A largely nonpolar protein surface, interrupted by charged side chains and exposed backbone, asks a binder to bury hydrocarbon without stranding polar groups. The target here, an SCP2 domain-containing protein from Chloroflexota, presents such a site, and the binder is a helical miniprotein of 93 residues.

Target sequence: MPVYQSAEQFYTVMKKVFEGVAQQPEHVDAFMHSNLVVRMNVTNPDAEILLDGRQPPLEVFFGPRPGRANIEIALSADLLHALWMGIESTRQAFFDGRIQTRGNLLKAMPLIEVFLAAERIYPSIARDHGLLDQS

Starting binder sequence: SIEELLDLLDPDGSGFGFGIMFLVYEEFLESLKNGEPVNVDKILAKAREAVERGSNKKRFEKLDMLEEAYEEDPDAVEELIEKIVRYFERFSQ

Predicted starting complex, target first:
């Protein structure tokens, strides 16, 4: 059963996540000076997120968006939830091929800190949006 | 060579290189905690465990190539790992 019932629900949660990430400048500073543009292609539901790391402040765009991205990442919304909940290992998901990537590996390192920042705050946001409780 | 290693780790939709980067990051954090240098043998052993837990046969091929490269030219593989570690050291500033 999908964690997210619609792209609208997914974007609502992701907006909260990246708002929280942006409030952690020590964890996003490297990305904002990296000159990276990262596109996340999500399935189940179909969704797109673009992270603009070309200059402060961190800008994040939700929904289909034309333009170039240096790095593309593809995964399901269920997997993203499991990774940021700590239920699944991120490295194992990469080794299993459950996350597809395109782009220069060495340039992508600032993105890792952004994703770790998201992981730290995601469980409380997911709880606030009813993604954990059946009560 | 280092170019061959970079081609192996520069994913063309594979995710293998990102898996390696996450393992290096985890070993870097342990290195900060215990004061020991990052250990490439340990990284490769953990990568083997992760690939064996999965079922993706392309991952076995990539890992076998990396392990063979390490046996044949350990300095090249260590240089690649050091490049990744130096990036993470900048984070810790």
């Amino acid at each position: 059963m999908p964690v997210y019932q619609s792209a609208e629900q997914f974007y609502t949660v992701m907006k909260k996540v990246f708002e929280g990430v942006a409030q952690q400048p020590e964890h996003v500073d490297a990305f904002m000076h990296s000159n990276l543009v990262v596109r996340m292609n999500v399935t189940n539901p179909d969704a797109e997120i673009l992270l603009d790391g070309r200059q402060p402040p961190l800008e994040v765009f939700f929904g289909p968006r034309p333009g170039r991205a240096n790095i593309e990442i593809a995964l399901s919304a269920d997997l993203l939830h499991a990774l940021w909940m700590g239920i699944e290992s991120t490295r194992q998901a990469f080794f299993d091929g459950r996350i597809q990537t395109r782009g220069n590996l060495l340039k992508a390192m600032p993105l890792i800190e952004v994703f770790l920042a998201a992981e730290r705050i995601y469980p409380s946001i997911a709880r606030d949006h009813g993604l954990l409780d059946q009560s | 060579s280092i170019e061959e290693l970079l081609d192996l780790l520069d994913p063309d939709g594979s995710g293998f290189g990102f898996g390696i980067m996450f393992l290096v990051y985890e070993e870097f954090l342990e290195s900060l905690k215990n004061g020991e240098p990052v250990n490439v043998d340990k990284i490769l052993a953990k990568a083997r465990e992760a690939v064996e837990r999965g079922s993706n046969k392309k991952r076995f091929e990539k890992l076998d190539m990396l392990e063979e490269a390490y046996e044949e030219d350990p300095d090249a593989v260590e240089e690649l790992i050091e490049k990744i570690v130096r990036y993470f050291e900048r984070f810790s500033q």

All structures and outcomes come from computation, and none from an assay. Each candidate is compared with the template, the best design up to that point. Substitutions are always in the binder, and target residues are marked as such.

The predicted outcome of the first candidate, E26→P, is a large loss of engagement. In the template, E26 on helix 2 forms a salt bridge with target R91. Proline removes the charge and probably distorts the helix, and the model cannot place this binder reliably. The starting design remains the template.

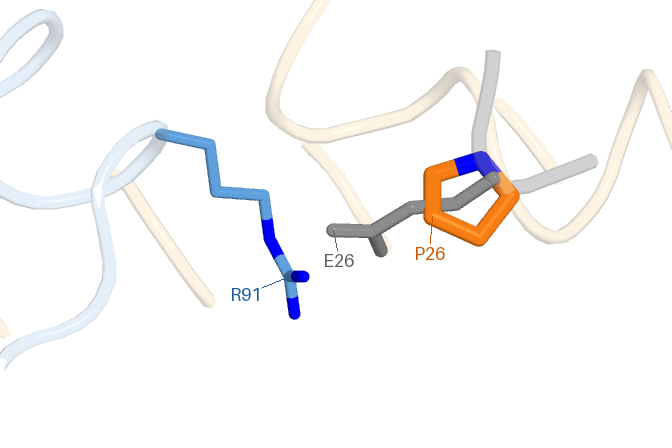
E26→P near target R91, overlaid on the template's pose, with the old side chain gray, the new one orange and target residues blue. Throughout, dashed lines are the polar contacts of just the one model drawn; the description keeps to bonds found in a majority of the models.

For I20→E with Y87→F, predicted affinity is severely compromised. I20 on helix 2 lies against target F95, and Y87 on helix 5 against target M109 and P110. No credible complex emerges. A carboxylate pressed against an aromatic ring seems a likelier cause than a missing hydroxyl, although the two are not separated.

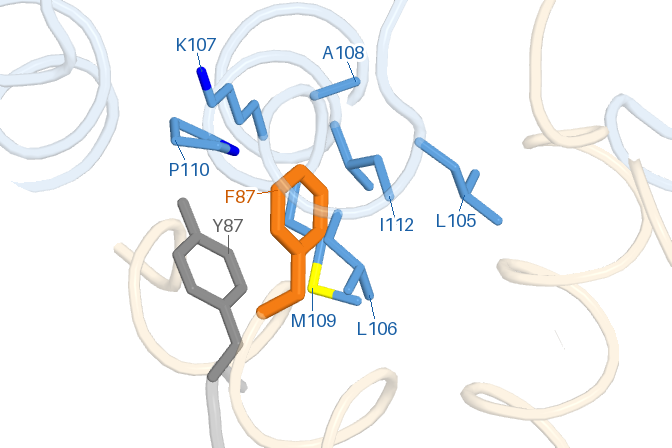
Y87→F overlaid on the template's pose, near target L106, M109 and P110.

Together, D10→N, F16→H and A50→Q are a large loss for predicted binding. Loop residue D10 only grazes target G103, but F16 on helix 2 and A50 on helix 3 both meet target F95. A more polar ring and a longer side chain may each disturb that packing; with the binding mode unresolved, neither can be singled out.

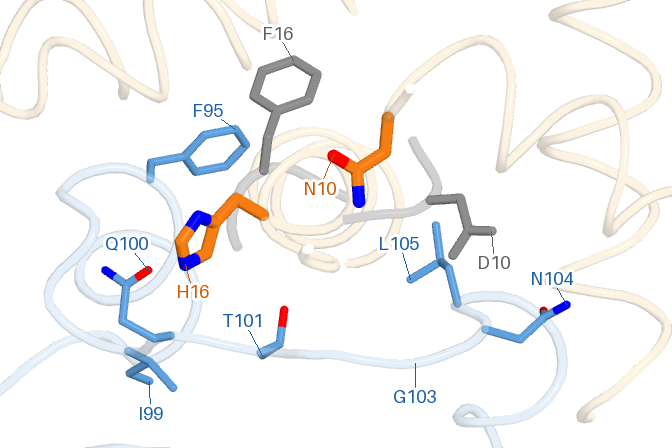
F16→H and D10→N overlaid on the template's pose, near target F95, T101 and G103.

Carrying F18→M, F88→D and F91→S, the binder is expected to bind far less readily, with no dependable pose. F18 on helix 2 contacts target F94, T101, L105 and A108. On helix 5, F88 covers target I112, and F91 reaches target A30, M109, P110 and E113. Losing three rings while adding a charge plausibly strips too much nonpolar surface.

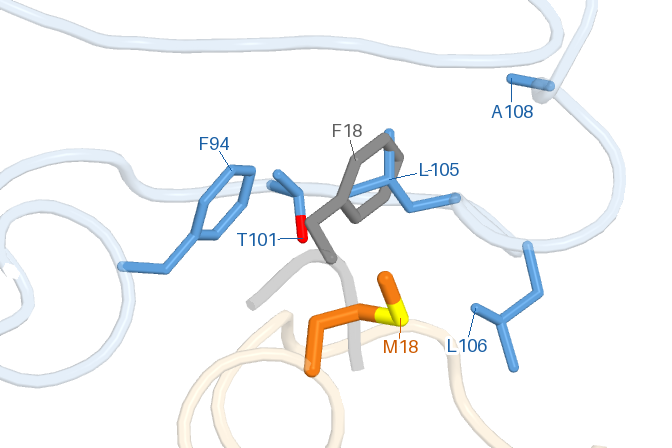
F18→M beside target F94, T101, L105 and A108.

Given E26→D, the model expects essentially unaltered binding. The shorter carboxylate still pairs with target R91, suggesting some latitude in length, although binder F91 loses contact with target M109. The template keeps E26.

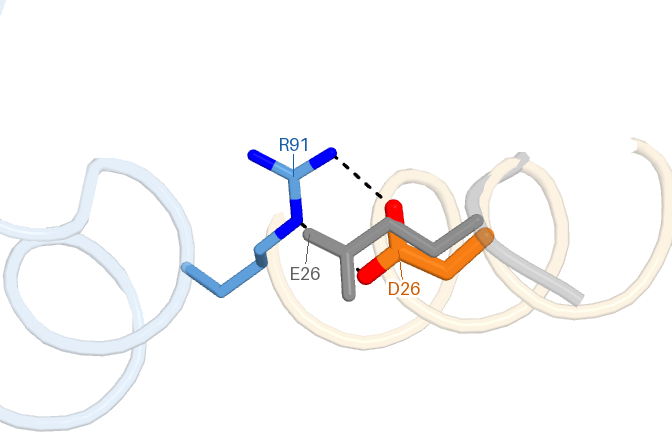
E26→D beside target R91.

Y87→H makes no appreciable change to predicted engagement. Histidine stays against target M109 but no longer reaches target P110, so the latter contact appears dispensable. The substitution is not carried forward.

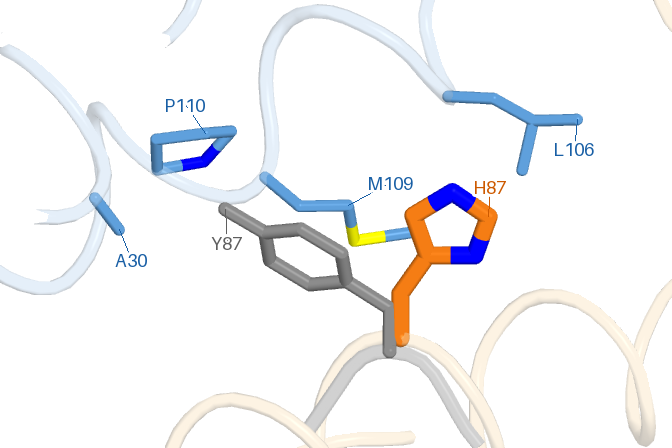
Y87→H near target M109 and P110.

With D10→E and F22→W, predicted affinity is improved. On helix 2, W22 keeps the phenylalanine's contacts with target T90, R91, F94 and I112 and extends to target F115 and L116, while E10 merely skims target G103, N104 and L105. Fuller occupation of a nonpolar recess by the indole is the likelier explanation, though it is not tested alone. This candidate becomes the template.

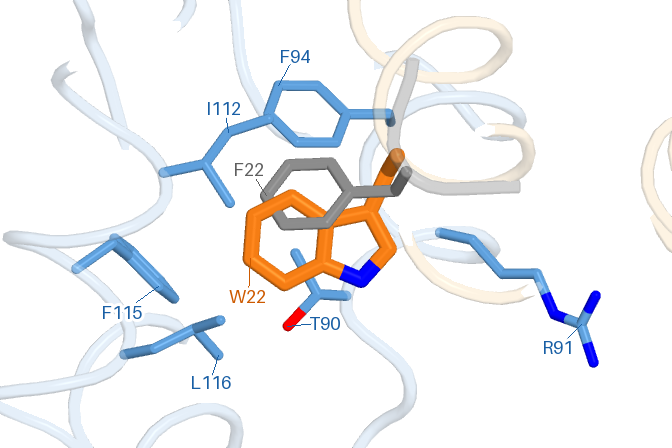
F22→W among target T90, R91, F94, I112, F115 and L116.

The combination of E10→K, F18→H and Y25→N is a large loss for predicted binding and yields no reliable complex. Besides reversing a peripheral charge, it puts a polar ring where F18 meets target F94 and L105. It also removes Y25 of helix 2, which covers target I112 and L116 and hydrogen-bonds to target E113. The lost hydrophobic contact is a plausible cause.

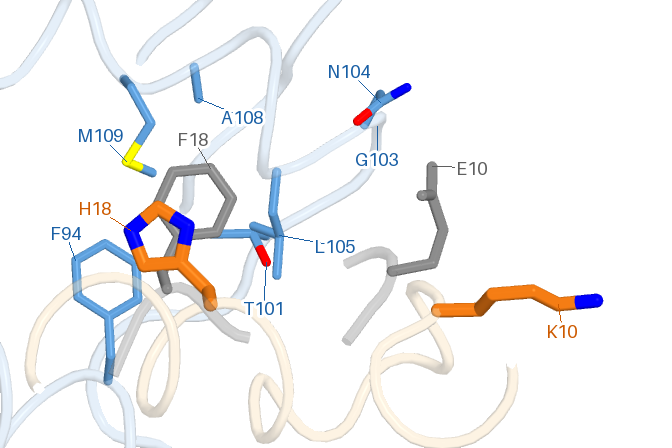
F18→H and E10→K near target F94, T101, G103, N104 and L105.

Bearing F18→M, Y25→F and R53→K, the binder is predicted to bind much as before. M18 retains target F94 and T101, F25 retains target L116 without the hydrogen bond, and K53 on helix 3 settles against target Q92. Methionine is thus tolerated here, which hints that its earlier failure owes more to F88→D or F91→S. The template stands.

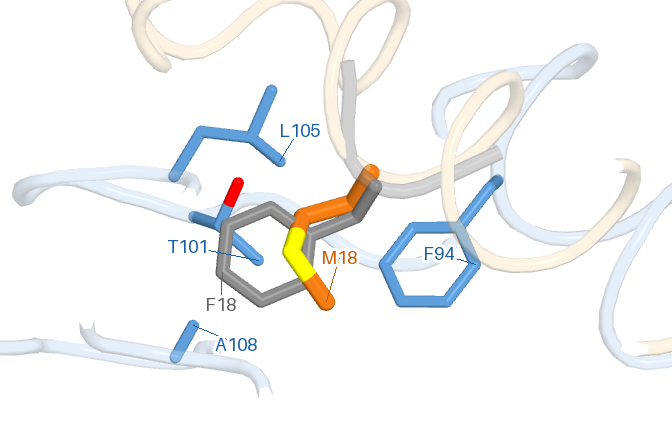
F18→M facing target F94, T101, L105 and A108.

Given E26→D and R59→W, the model expects diminished binding. D26 preserves the salt bridge. On helix 4, W59 keeps the arginine's packing and backbone hydrogen bond with target F95 and adds target F94 and G97. Elsewhere, however, W22 loses target F115 and P11 loses target L105. Since E26→D was neutral on an earlier template, the bulky indole may be shifting the binder.

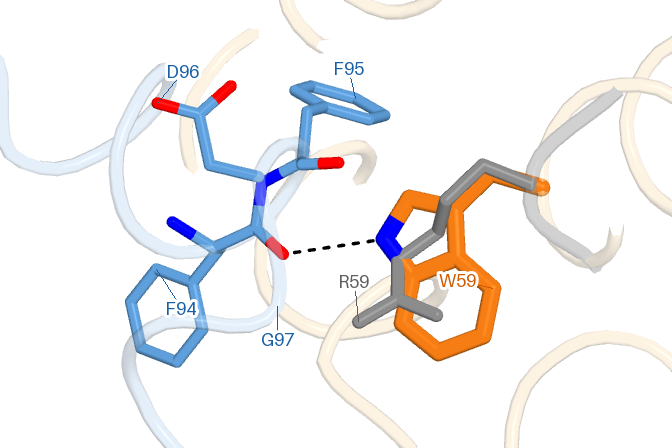
R59→W beside target F94, F95, D96 and G97.

The predicted outcome of D12→L, F18→L and I84→V is a large loss of engagement, with the pose left uncertain. Loop residue D12 hardly meets target T101, whereas the other substitutions shrink side chains facing target F94 and M109, respectively. Weaker packing or an altered loop could be responsible.

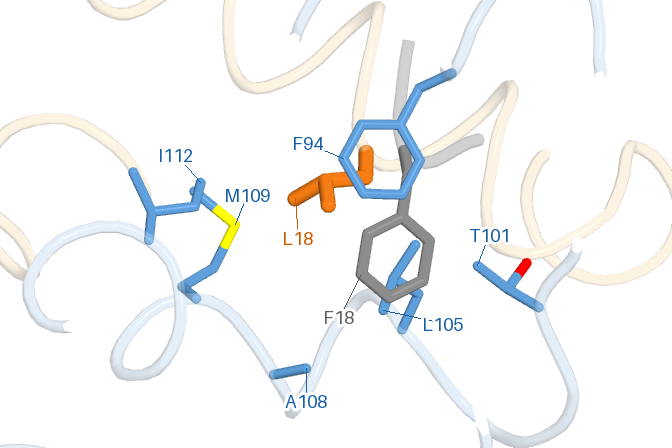
F18→L among target F94, T101, L105, A108, M109 and I112.

For F91→H, predicted affinity is improved. In the current template this helix 5 position touches only target A30, as does histidine, so the contacts do not explain the gain. A more polar ring may suit the edge of the interface. H91 enters the template.

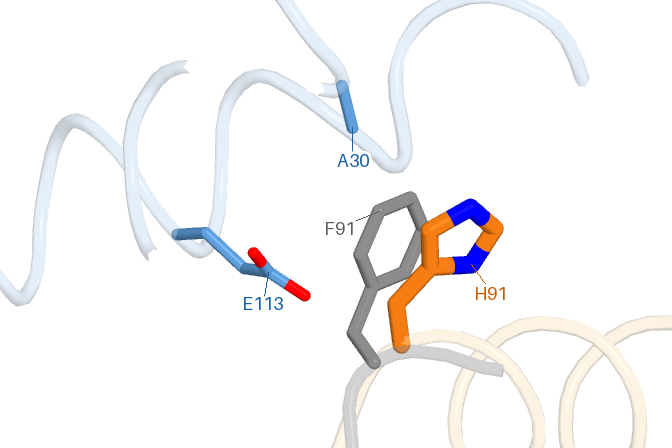
F91→H near target A30 and E113.

As a set, K46→L, E82→Q and F88→L are predicted to be binding-neutral. L46 on helix 3 removes a positive charge close to target R91, but L88 gives up steady contact with target I112; position 82 has no stable partner either way. A benefit and a cost may cancel, and the template is retained.

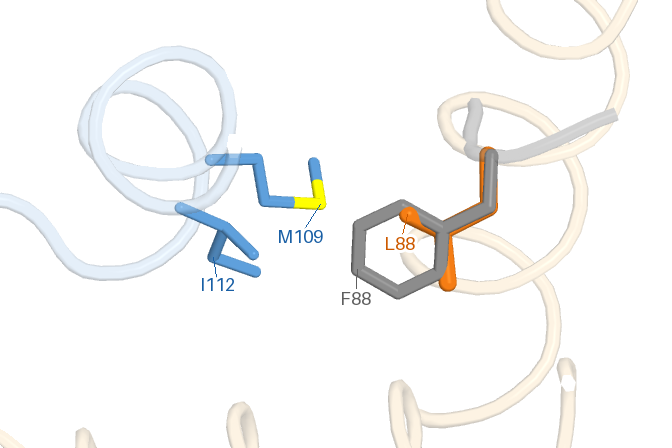
F88→L near target M109 and I112.

With L6→Y, I20→V and Y87→A, the binder is expected to bind less readily. Y6 on helix 1 still meets target L106 and V20 still meets target F95, while A87 keeps target M109 but loses P110. Histidine shed that same contact harmlessly, so the concurrent separation of W22 from target F115 and of A47 from target F95 may matter more.

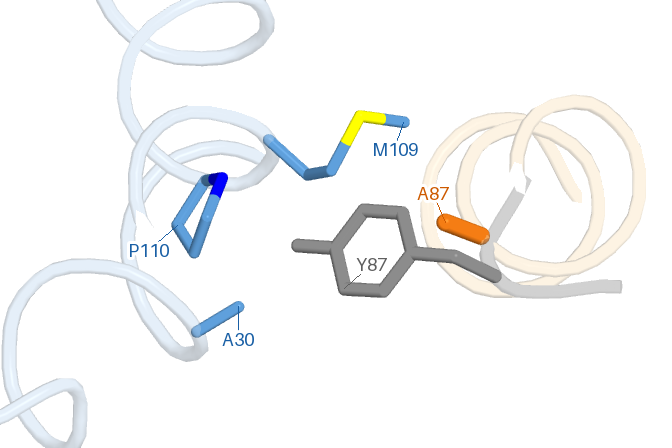
Y87→A near target A30, M109 and P110.

Given E26→Q, the model expects diminished binding. The salt bridge to target R91 becomes a hydrogen bond, and W22 again loses target F115. Because aspartate is tolerated and the similarly sized glutamine is not, negative charge appears to be the useful property.

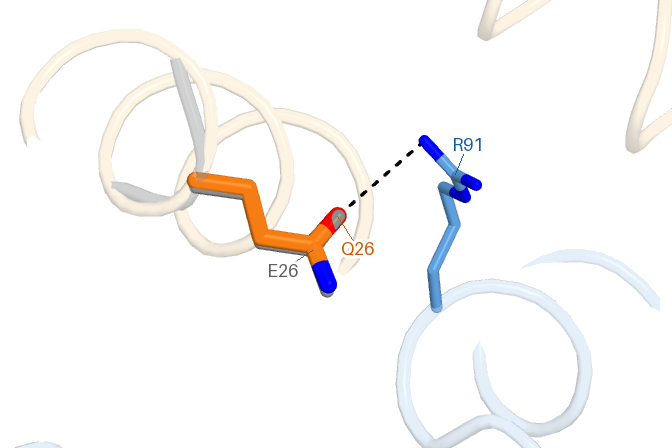
E26→Q beside target R91.

I84→R brings a large loss in predicted engagement. Isoleucine on helix 5 rests against target M109; arginine contacts target L106 instead, and W22 parts from target F115. A long, charged side chain seems poorly suited to this hydrophobic contact.

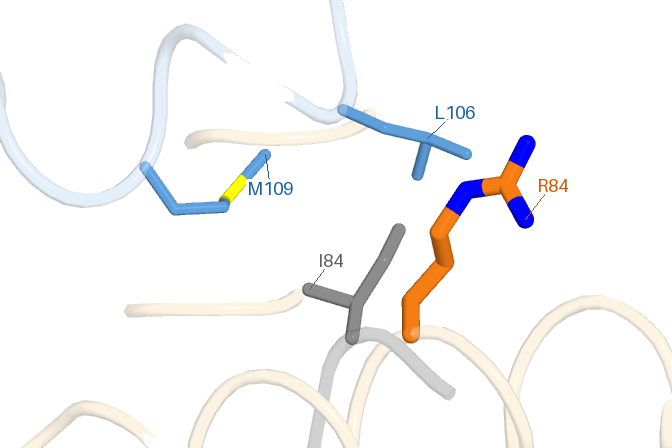
I84→R near target L106 and M109.

For G19→M with A50→T, predicted affinity is severely compromised, and no trustworthy pose is found. G19 on helix 2 lies just off target F94 and F95, while A50 touches target F95 and makes a backbone hydrogen bond to target Q92. Added bulk at either position may hold the surfaces apart.

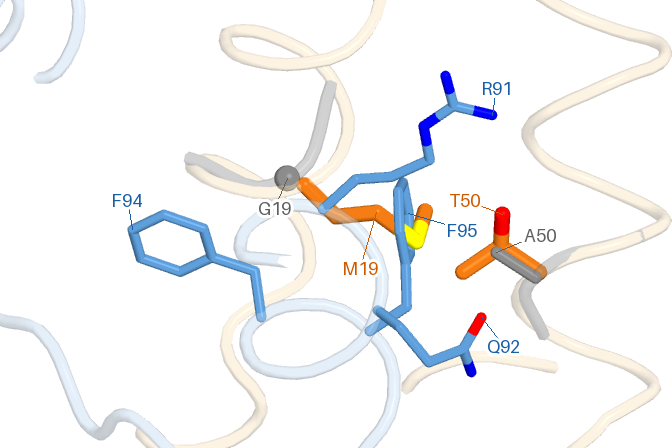
A50→T and G19→M overlaid on the template's pose, near target R91, Q92, F94 and F95.

Together, M21→L, A47→V and A50→S are a gain for predicted binding. L21 on helix 2 keeps the contacts with target L105, A108, M109 and I112. V47 and S50 on helix 3 remain against target F95, and S50 preserves the bond to target Q92. Loop residue N56 gains a hydrogen bond to the backbone of target D96, although L23 and V51 lose target F95. Subtly better fit is possible, but no single substitution can be credited. All three are adopted.

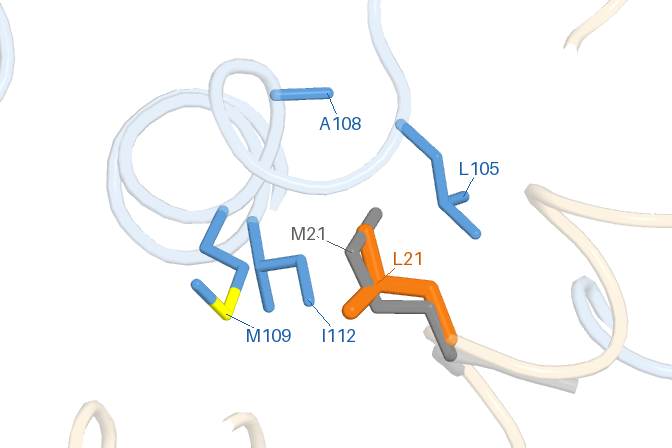
M21→L among target L105, A108, M109 and I112.

This candidate is the best overall and is predicted to bind far better than the starting design. It carries D10→E, M21→L, F22→W, A47→V, A50→S and F91→H.

Final binder sequence: SIEELLDLLEPDGSGFGFGILWLVYEEFLESLKNGEPVNVDKILAKVRESVERGSNKKRFEKLDMLEEAYEEDPDAVEELIEKIVRYFERHSQ

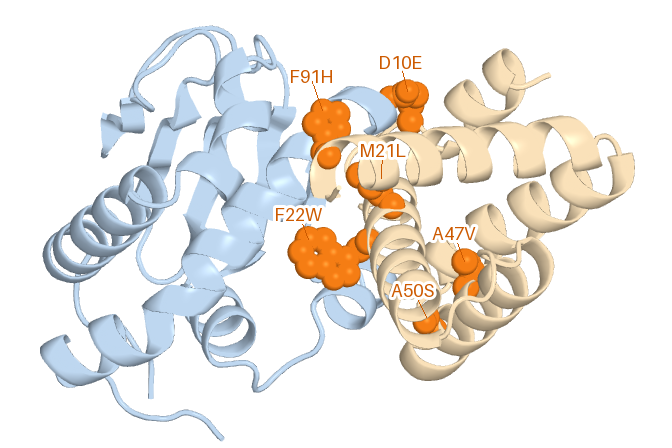
The final complex, with the target pale blue, the binder pale orange and side chains that differ from the start as orange spheres.

The predictions favor a hydrophobic helix 2 at the center of the interface. Binder position 18 suits phenylalanine or methionine against target F94, position 21 an aliphatic side chain against target L105 and M109, and position 22 a tryptophan reaching target F115, a contact missing from several weaker candidates. Position 25 keeps an aromatic ring over target L116, and position 26 needs a carboxylate for target R91. Around target F95, the favored arrangement is nonpolar residues at 16, 20 and 47, small ones at 19 and 50, and arginine at 59. On helix 5, isoleucine at 84 suits target M109, while histidine is tolerated at 87 and preferred to phenylalanine at 91.

The clearest things to avoid are proline or a neutral amide at 26 and arginine at 84. Charged or polar residues within the other hydrophobic contacts, and extra bulk beside target F95, also appear unfavorable, though that evidence comes from combined substitutions.